Mutating a nanobody against CbiX

The target was CbiX, a cobalamin biosynthesis protein from Eubacteriales. Its binding site lay mainly along one helix, with a strand and a loop nearby. All structures and binding effects described here were computed, and none was measured in a laboratory.

Target sequence: MKAILIIAHGSKVKETDLIMESYMNALKQRHPEVKFEKCYLQLMAPLLLDAVEKLYNEGVREIKAFPFFLFNGNHIKEDIPAELDSLKERFTDLKIEFLENIGFDEKLVDVICERVGL

Starting nanobody: QVQLQESGGGLVQPGGSLRLSCAASGLTSDLYIMSWYRQAPGKERELVATTGVDPSNTQYADSVKGRFTISRDNAKNTVSLQMNSLKPEDTAVYYCNLLALVGTRVVEYWGQGTQVTVSS

The predicted pose of the binder on its target:
Amino acid sequence: MKAILIIAHGSKVKETDLIMESYMNALKQRHPEVKFEKCYLQLMAPLLLDAVEKLYNEGVREIKAFPFFLFNGNHIKEDIPAELDSLKERFTDLKIEFLENIGFDEKLVDVICERVGL
Amino acid sequence: QVQLQESGGGLVQPGGSLRLSCAASGLTSDLYIMSWYRQAPGKERELVATTGVDPSNTQYADSVKGRFTISRDNAKNTVSLQMNSLKPEDTAVYYCNLLALVGTRVVEYWGQGTQVTVSS
Repeated sequence: MKAILIIAHGSKVKETDLIMESYMNALKQRHPEVKFEKCYLQLMAPLLLDAVEKLYNEGVREIKAFPFFLFNGNHIKEDIPAELDSLKERFTDLKIEFLENIGFDEKLVDVICERVGL
Repeated sequence: QVQLQESGGGLVQPGGSLRLSCAASGLTSDLYIMSWYRQAPGKERELVATTGVDPSNTQYADSVKGRFTISRDNAKNTVSLQMNSLKPEDTAVYYCNLLALVGTRVVEYWGQGTQVTVSS
């Protein structure tokens, strides 16, 4: 069983969860056959460790982990990989593929243009 | 056109309990966050408790943890605040708050407020 795990930073700003749930709802509507899960590194539930444990207990054995980050900072380079390595050691039959962050994408240029009226 | 209707305020003695309720109408989806804020005389409005879209993301102000419980009924689009062990410091106007996505914009809605007075 396969799942896509969307990893966000987490925040004390309560609208963060509204935005993330809106993205999750849109993904599930476009791809109802796909198991999508979200998690946060901090401050909001579910945390990364809890989300992976939940997926594992549901029978998931292959996870594609997508970091919902524009920029490649310490979370992408160090923190998330370390947590994922710990999870692989705990769940030895679990395969986790850590995907690239958002970075640059022409679709984001389109979003910027729309927001600024171009 | 989201409208919030608060109820349940009143006068109570220290150590007593009250239950506030807020019903939302005019919603177009279940993707929203509901919260309780309060404003005491001479103070700024402060967050008391909030539910996320995911109920696991419930948060409380430190001053009310263990005494107040927020709960949400999605079938009725209602949020409640159970307030136990009330103190004079809890005296305030309590406001229901809702965040929803309208198009690409997060929009904030406020109720008119309900008075809670804790006094002997």

Residues were numbered sequentially along each chain, not by an antibody scheme. The nanobody's three binding loops, CDR1 to CDR3, faced the target helix from Lys14 to Asn25, and CDR2 also reached target Lys38, Met44 and Ala45. Every mutation was in the nanobody. Each mutant was compared with the parent sequence, meaning the best design up to that point.

The first mutant combined I33Y and L101I. In CDR1, Ile33 had rested against target Lys14 and Leu18, while Leu101 in CDR3 only grazed the helix. Predicted affinity decreased. Tyr33 gained a hydrogen bond to target Asp17 and Ile101 met Leu18 and Ile19, but the CDR2 backbone lost its bonds to Asp17. The larger ring may have displaced that loop.

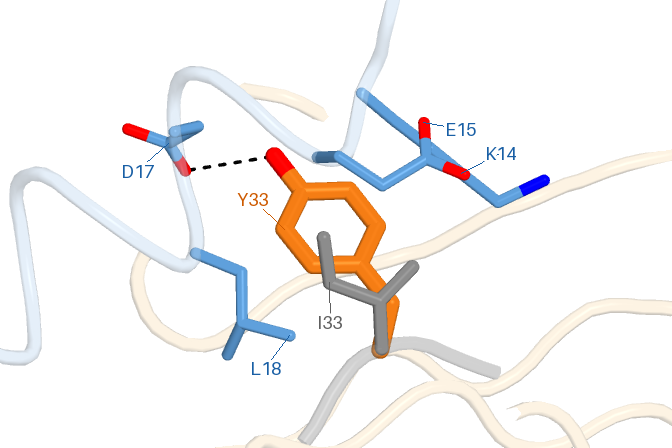
I33Y near target Lys14, Glu15, Asp17 and Leu18, with the old side chain gray, the new one orange and target residues blue. Each close-up shows one of several predicted models, with close polar atoms joined by dashes; a bond that most other predictions lack is treated as absent in the text.

V53S and P55G both altered CDR2. Val53 had lain against target Leu18 and Glu21, its backbone bonded to Asp17, whereas Pro55 had no lasting contact. The modelled interaction got weaker. Ser53 merely brushed Glu21, and binder Asp54 lost its salt bridge to target Lys38. A smaller side chain and a flexible glycine probably loosened the loop.

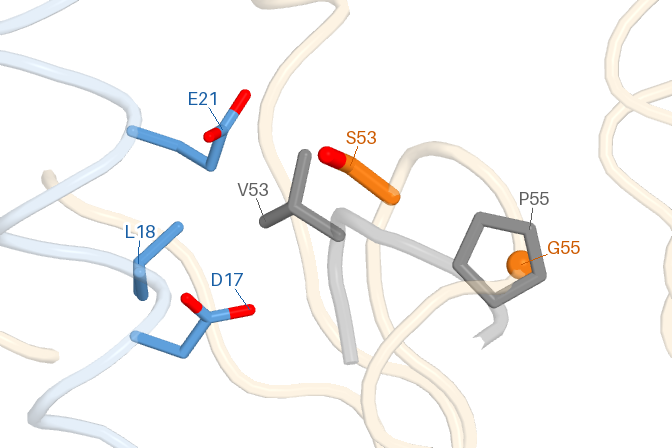
V53S and P55G with target Asp17, Leu18 and Glu21.

N57D was paired with V106I. In CDR2, Asn57 had hydrogen-bonded to target Asp17 and the Ala45 backbone and touched Met44; Val106 in CDR3 had contacted Leu18. The pair was predicted to destabilize the complex. Ile106 added contact with target Glu15, but Asp57 lost the amide's bonds and put a negative charge near Asp17, a likely source of repulsion.

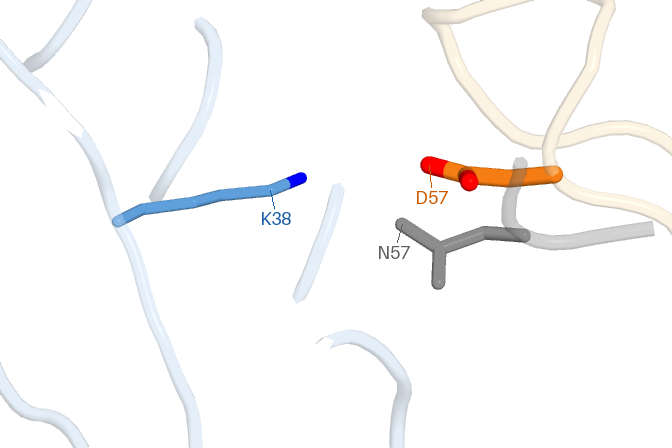
N57D and target Lys38, with the old binder laid onto the new pose.

T50I and V53K replaced a CDR2 threonine touching target Lys14 and the valine over Leu18 and Glu21. Predicted binding was weaker. The model could not place this mutant reliably, so its contacts offered no explanation.

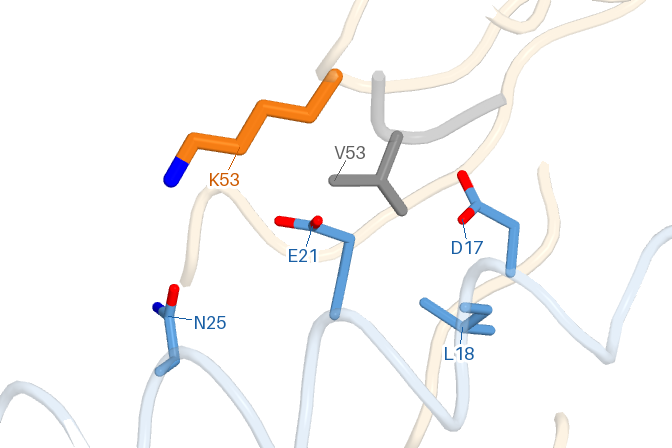
V53K with target Asp17, Leu18, Glu21 and Asn25.

V53K was also tried with G52P, at a glycine that had skimmed target Asp17. This lowered predicted affinity. Lys53 only grazed target Asn25, forming no salt bridge with the nearby acids, and binder Asp54 lost its backbone bond to Asp17. The long lysine or the rigid proline may have disturbed CDR2.

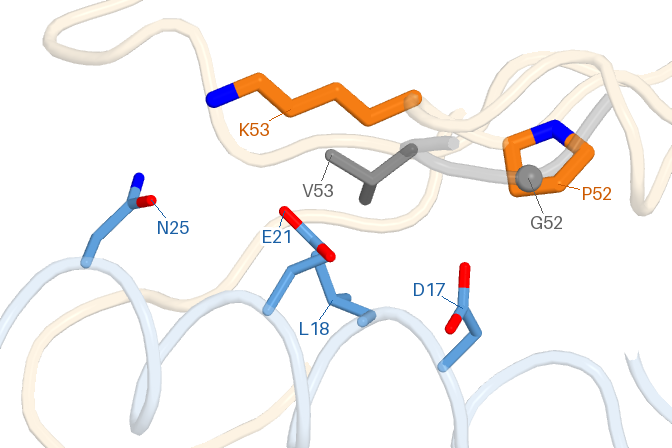
V53K and G52P with target Asp17, Leu18, Glu21 and Asn25.

I33Q and L101S put polar groups in place of Ile33, which lay on target Lys14 and Leu18, and the lightly touching Leu101. The modelled interaction became much weaker. No dependable pose emerged, though losing two hydrophobic side chains near Leu18 was a plausible cause.

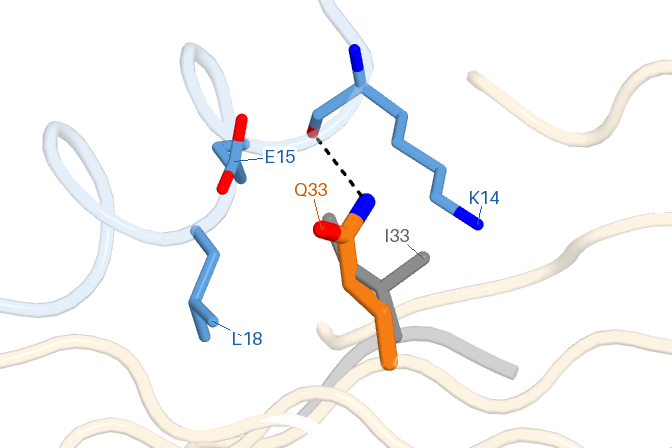
I33Q with target Lys14, Glu15 and Leu18.

Y32F and I33T changed adjacent CDR1 residues, the tyrosine at the edge of target Leu18 and the isoleucine against Lys14 and Leu18. Predicted affinity was essentially unchanged, and the parent sequence was retained. Phe32 and Thr33 both made only light contact. Target Lys14 traded a hydrogen bond with binder Ser35 for a salt bridge with Glu108, perhaps offsetting the reduced packing.

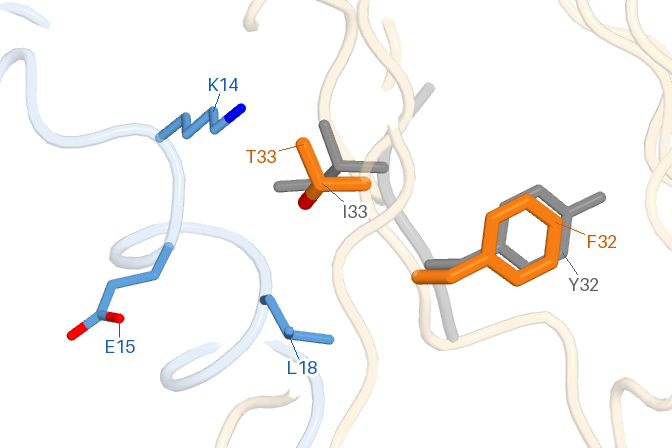
I33T and Y32F with target Lys14, Glu15 and Leu18.

I33Y and N57D were then combined, altering the contact with target Lys14 and Leu18 and the bonds to Asp17 and Ala45. Predicted binding was far weaker. The pose was too uncertain to interpret, although each mutation had already appeared in an unfavorable pair.

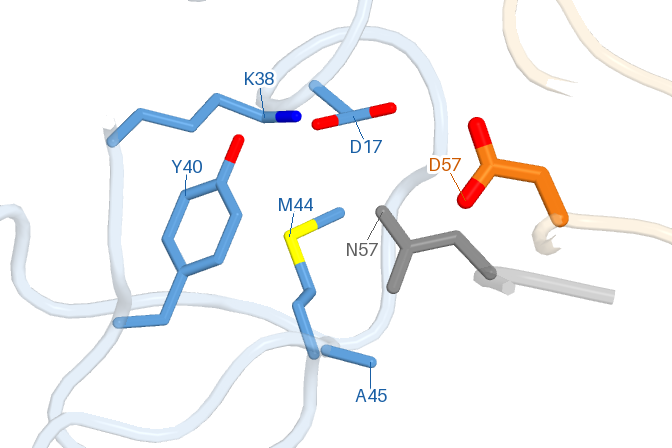
N57D with target Asp17, Lys38, Tyr40, Met44 and Ala45.

N57Y and L99F introduced rings at Asn57, between target Asp17 and Ala45, and at CDR3 Leu99, which lay against Lys14 and Glu15. Predicted affinity decreased sharply. With no trustworthy placement of the nanobody, crowding by the rings remained only a guess.

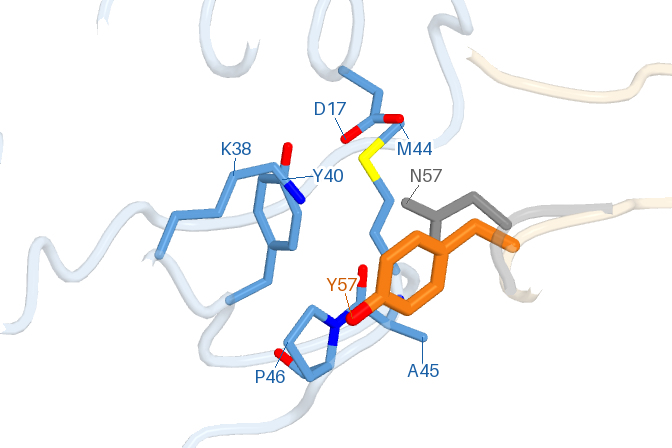
N57Y with target Asp17, Lys38, Tyr40, Met44, Ala45 and Pro46, the mutant laid onto the earlier design's pose.

L99S and T104Y both lay in CDR3, where Leu99 had contacted target Lys14 and Glu15 and Thr104 had scarcely reached Arg115. Predicted affinity increased, and this mutant became the parent sequence. Ser99 hydrogen-bonded to Lys14, and Tyr104 settled against Arg115. Binder Tyr37 and Leu47 now packed on Lys14, although its bonds to Ser35 and Tyr37 were lost, as was the salt bridge between Asp54 and target Lys38. A small hydroxyl plausibly suited the lysine, and an aromatic face the arginine, but their contributions could not be separated.

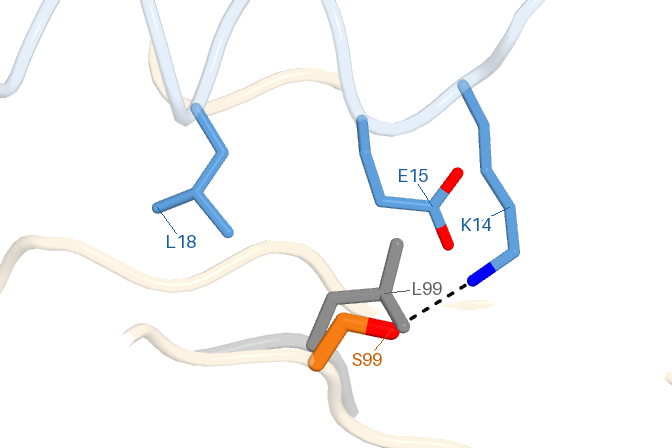
L99S with target Lys14, Glu15 and Leu18.

V53Y and D54H changed two CDR2 residues whose backbones bonded to target Asp17, the valine also covering Leu18 and Glu21. Predicted binding stayed about the same, so neither was kept. Tyr53 preserved the valine's contacts, while His54 exchanged its backbone bond for packing on target Ala45 and Pro46. Gains and losses apparently balanced.

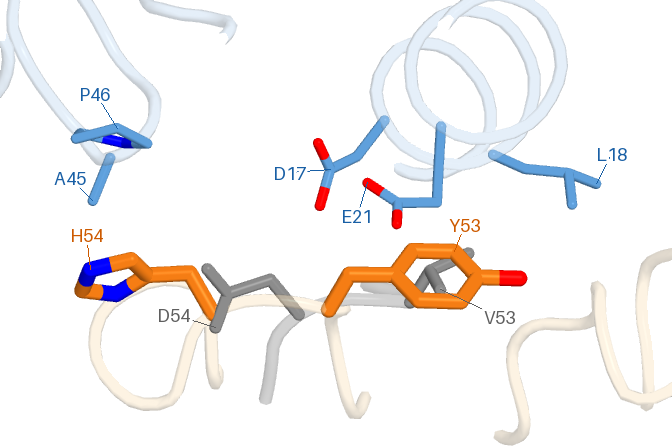
V53Y and D54H with target Asp17, Leu18, Glu21, Ala45 and Pro46.

N57F and S99N replaced the asparagine bonded to target Asp17 and Ala45 and the serine bonded to Lys14. They were predicted to destabilize the complex greatly. Asn99 still bonded to Lys14, but Phe57 could only pack on Asp17 and Met44, and binder Val53 lost its backbone bond. Leaving Asp17 short of partners may have contributed.

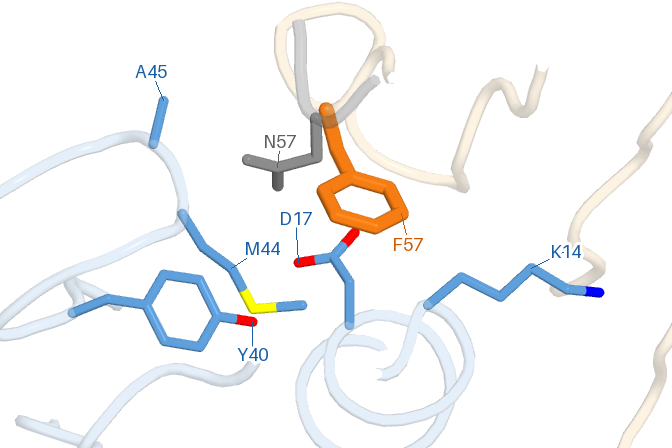
N57F with target Lys14, Asp17, Tyr40, Met44 and Ala45.

Y32P and D54N altered the tyrosine near target Leu18 and the aspartate whose backbone bonded to Asp17. The modelled interaction weakened markedly. Asn54 kept that bond, but binder Leu31 lost contact with target Glu21 and Asn25, and Tyr37 with Lys14. Proline may have reshaped CDR1.

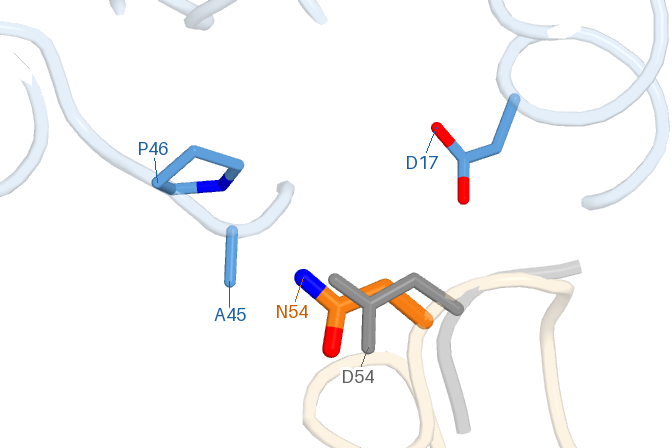
D54N with target Asp17, Ala45 and Pro46.

Y32M was combined with V106N. Tyr32 had been at the fringe of target Leu18, and Val106 now rested on Glu15. Predicted affinity fell steeply. Both new residues only brushed Leu18, and binder Leu47 left target Lys14. These modest contact changes did not readily explain so large a drop.

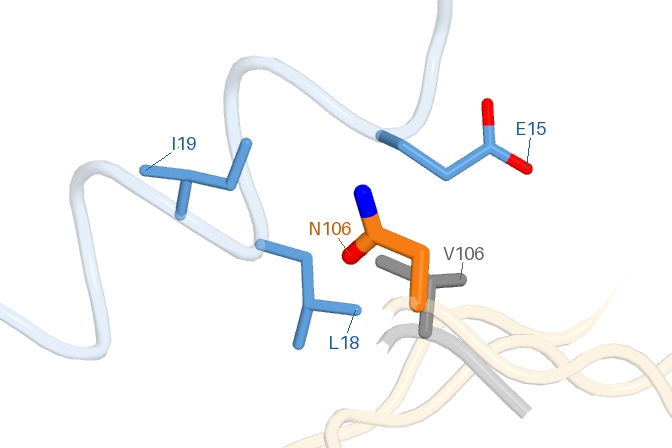
V106N with target Glu15, Leu18 and Ile19.

I33L and G52F changed the isoleucine, now against target Lys14 and Glu15, and the glycine beside Asp17. Together they were predicted to stabilize the complex, and both entered the parent sequence. Leu33 also reached Leu18, and Phe52 packed on Lys14, Asp17 and Met44. Binder Gln59 gained a bond to the target Leu43 backbone, while Asp54 and Asn57 lost their hydrogen bonds to the target. Filling the space between the target's helix and loop probably outweighed those losses.

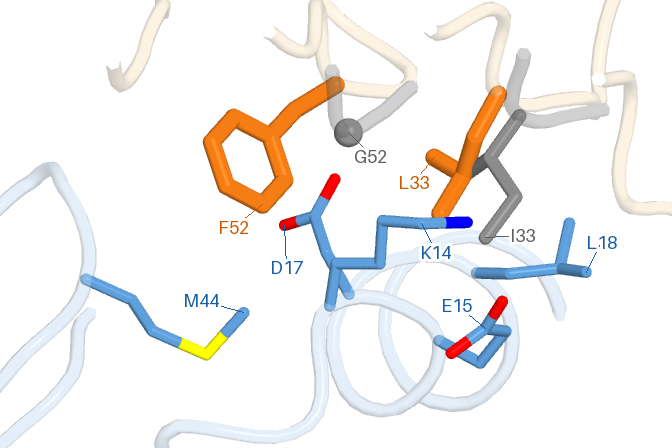
I33L and G52F with target Lys14, Glu15, Asp17, Leu18 and Met44.

S99T and L101Y enlarged the serine, by now bonded to both target Lys14 and Glu15, and the leucine on Leu18. Predicted binding was much weaker. Tyr101 spread over Leu18, Ile19 and Ser22, but Thr99 lost the Glu15 bond, and binder Leu33, Leu47 and Val106 each lost a contact. The added bulk may have spoiled the fit around them.

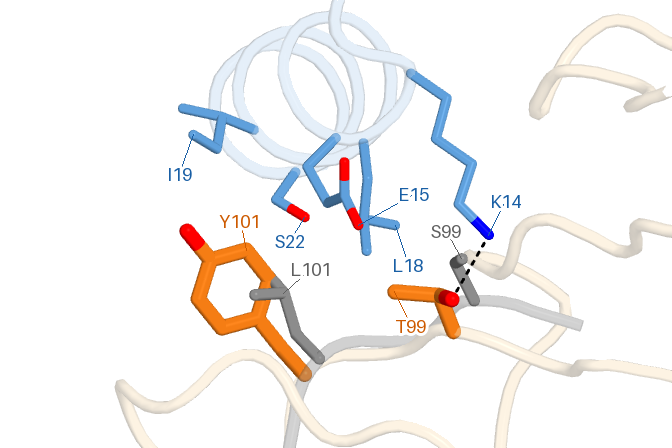
S99T and L101Y with target Lys14, Glu15, Leu18, Ile19 and Ser22.

Y32L and L101K altered two residues at target Leu18, one touching it lightly and one firmly. A large decrease in predicted affinity followed. Leu32 remained peripheral, Lys101 moved to target Ser22, and binder Leu31 lost Glu21 and Asn25. Lysine was probably a poor cover for Leu18, and the ring at position 32 may have supported CDR1.

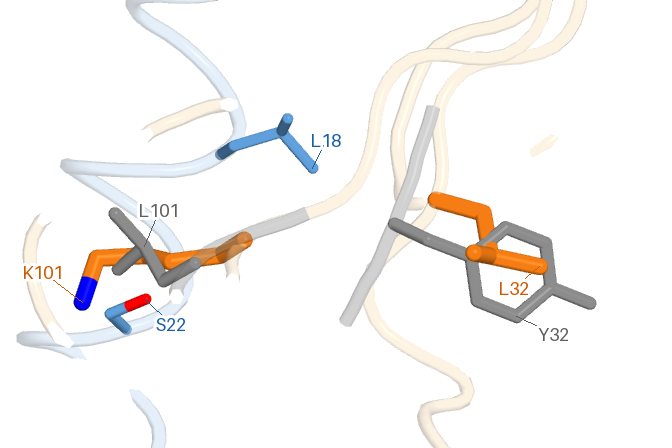
L101K and Y32L with target Leu18 and Ser22.

L33P and S99L replaced the leucine spanning target Lys14, Glu15 and Leu18 and the serine bonded to Lys14 and Glu15. The modelled interaction got far weaker. Pro33 no longer reached Glu15, Leu99 packed without hydrogen bonding, and binder Val53 lost its bond to target Asp17. Bonds regained by binder Ser35 and Asn57 apparently could not compensate.

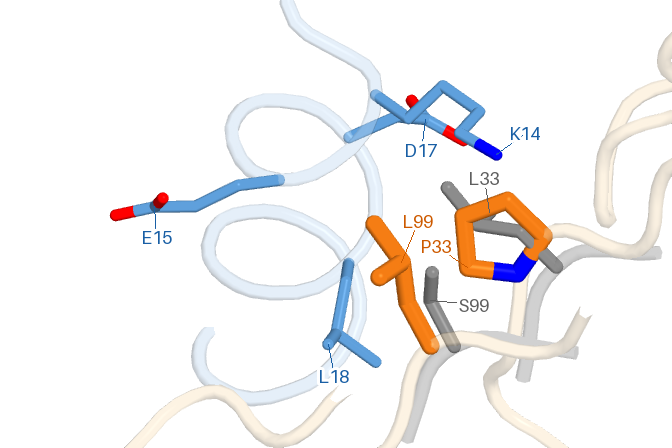
L33P and S99L with target Lys14, Glu15, Asp17 and Leu18.

V53T was paired with E108W. Val53 had touched target Leu18 and Glu21, its backbone bonded to Asp17, and Glu108 in CDR3 had sat near the like-charged Glu15. Predicted binding was stronger, and both mutations were kept. Thr53 added a side-chain bond to Asp17, while Trp108 packed on Glu15 and hydrogen-bonded to it. Both acids thus gained a donor and a likely repulsion disappeared, though neither mutation was tested alone.

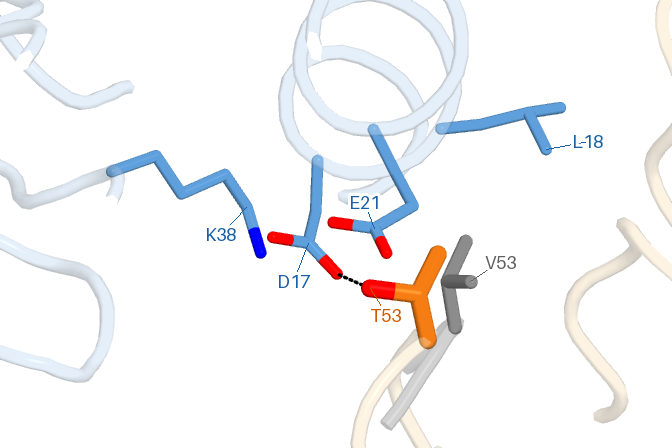
V53T with target Asp17, Leu18, Glu21 and Lys38.

This last mutant was the best overall, with a confidently modelled interface and much stronger predicted binding than the starting nanobody. It carried I33L, G52F, V53T, L99S, T104Y and E108W.

Final nanobody: QVQLQESGGGLVQPGGSLRLSCAASGLTSDLYLMSWYRQAPGKERELVATTFTDPSNTQYADSVKGRFTISRDNAKNTVSLQMNSLKPEDTAVYYCNLSALVGYRVVWYWGQGTQVTVSS

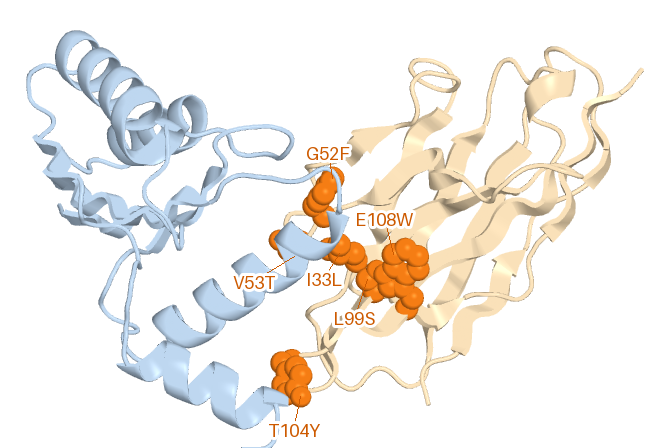
The final complex, with the target pale blue, the nanobody pale orange and side chains that differ from the start as orange spheres.

The predictions favored a binder that enclosed target Lys14, with Leu33, Tyr37, Thr50 and Phe52 along its side chain and Asn97 and a small Ser99 supplying hydrogen bonds. Target Glu15 and Asp17 suited neutral donors such as Trp108 and Thr53. Target Leu18 and Ile19 suited aliphatic cover from binder positions 31, 33, 101 and 106, while aromatic residues at 52 and 104 reached target Met44 and Arg115.

Since mutations came in pairs, the cautions were tentative. The predictions disfavored acids near target Glu15 or Asp17, proline in CDR1, a nonaromatic residue at binder position 32, lysine at 53 and anything larger than serine at 99. Every mutant that replaced Asn57, Leu101 or Val106 also had weaker predicted binding, which argued for leaving those residues in place.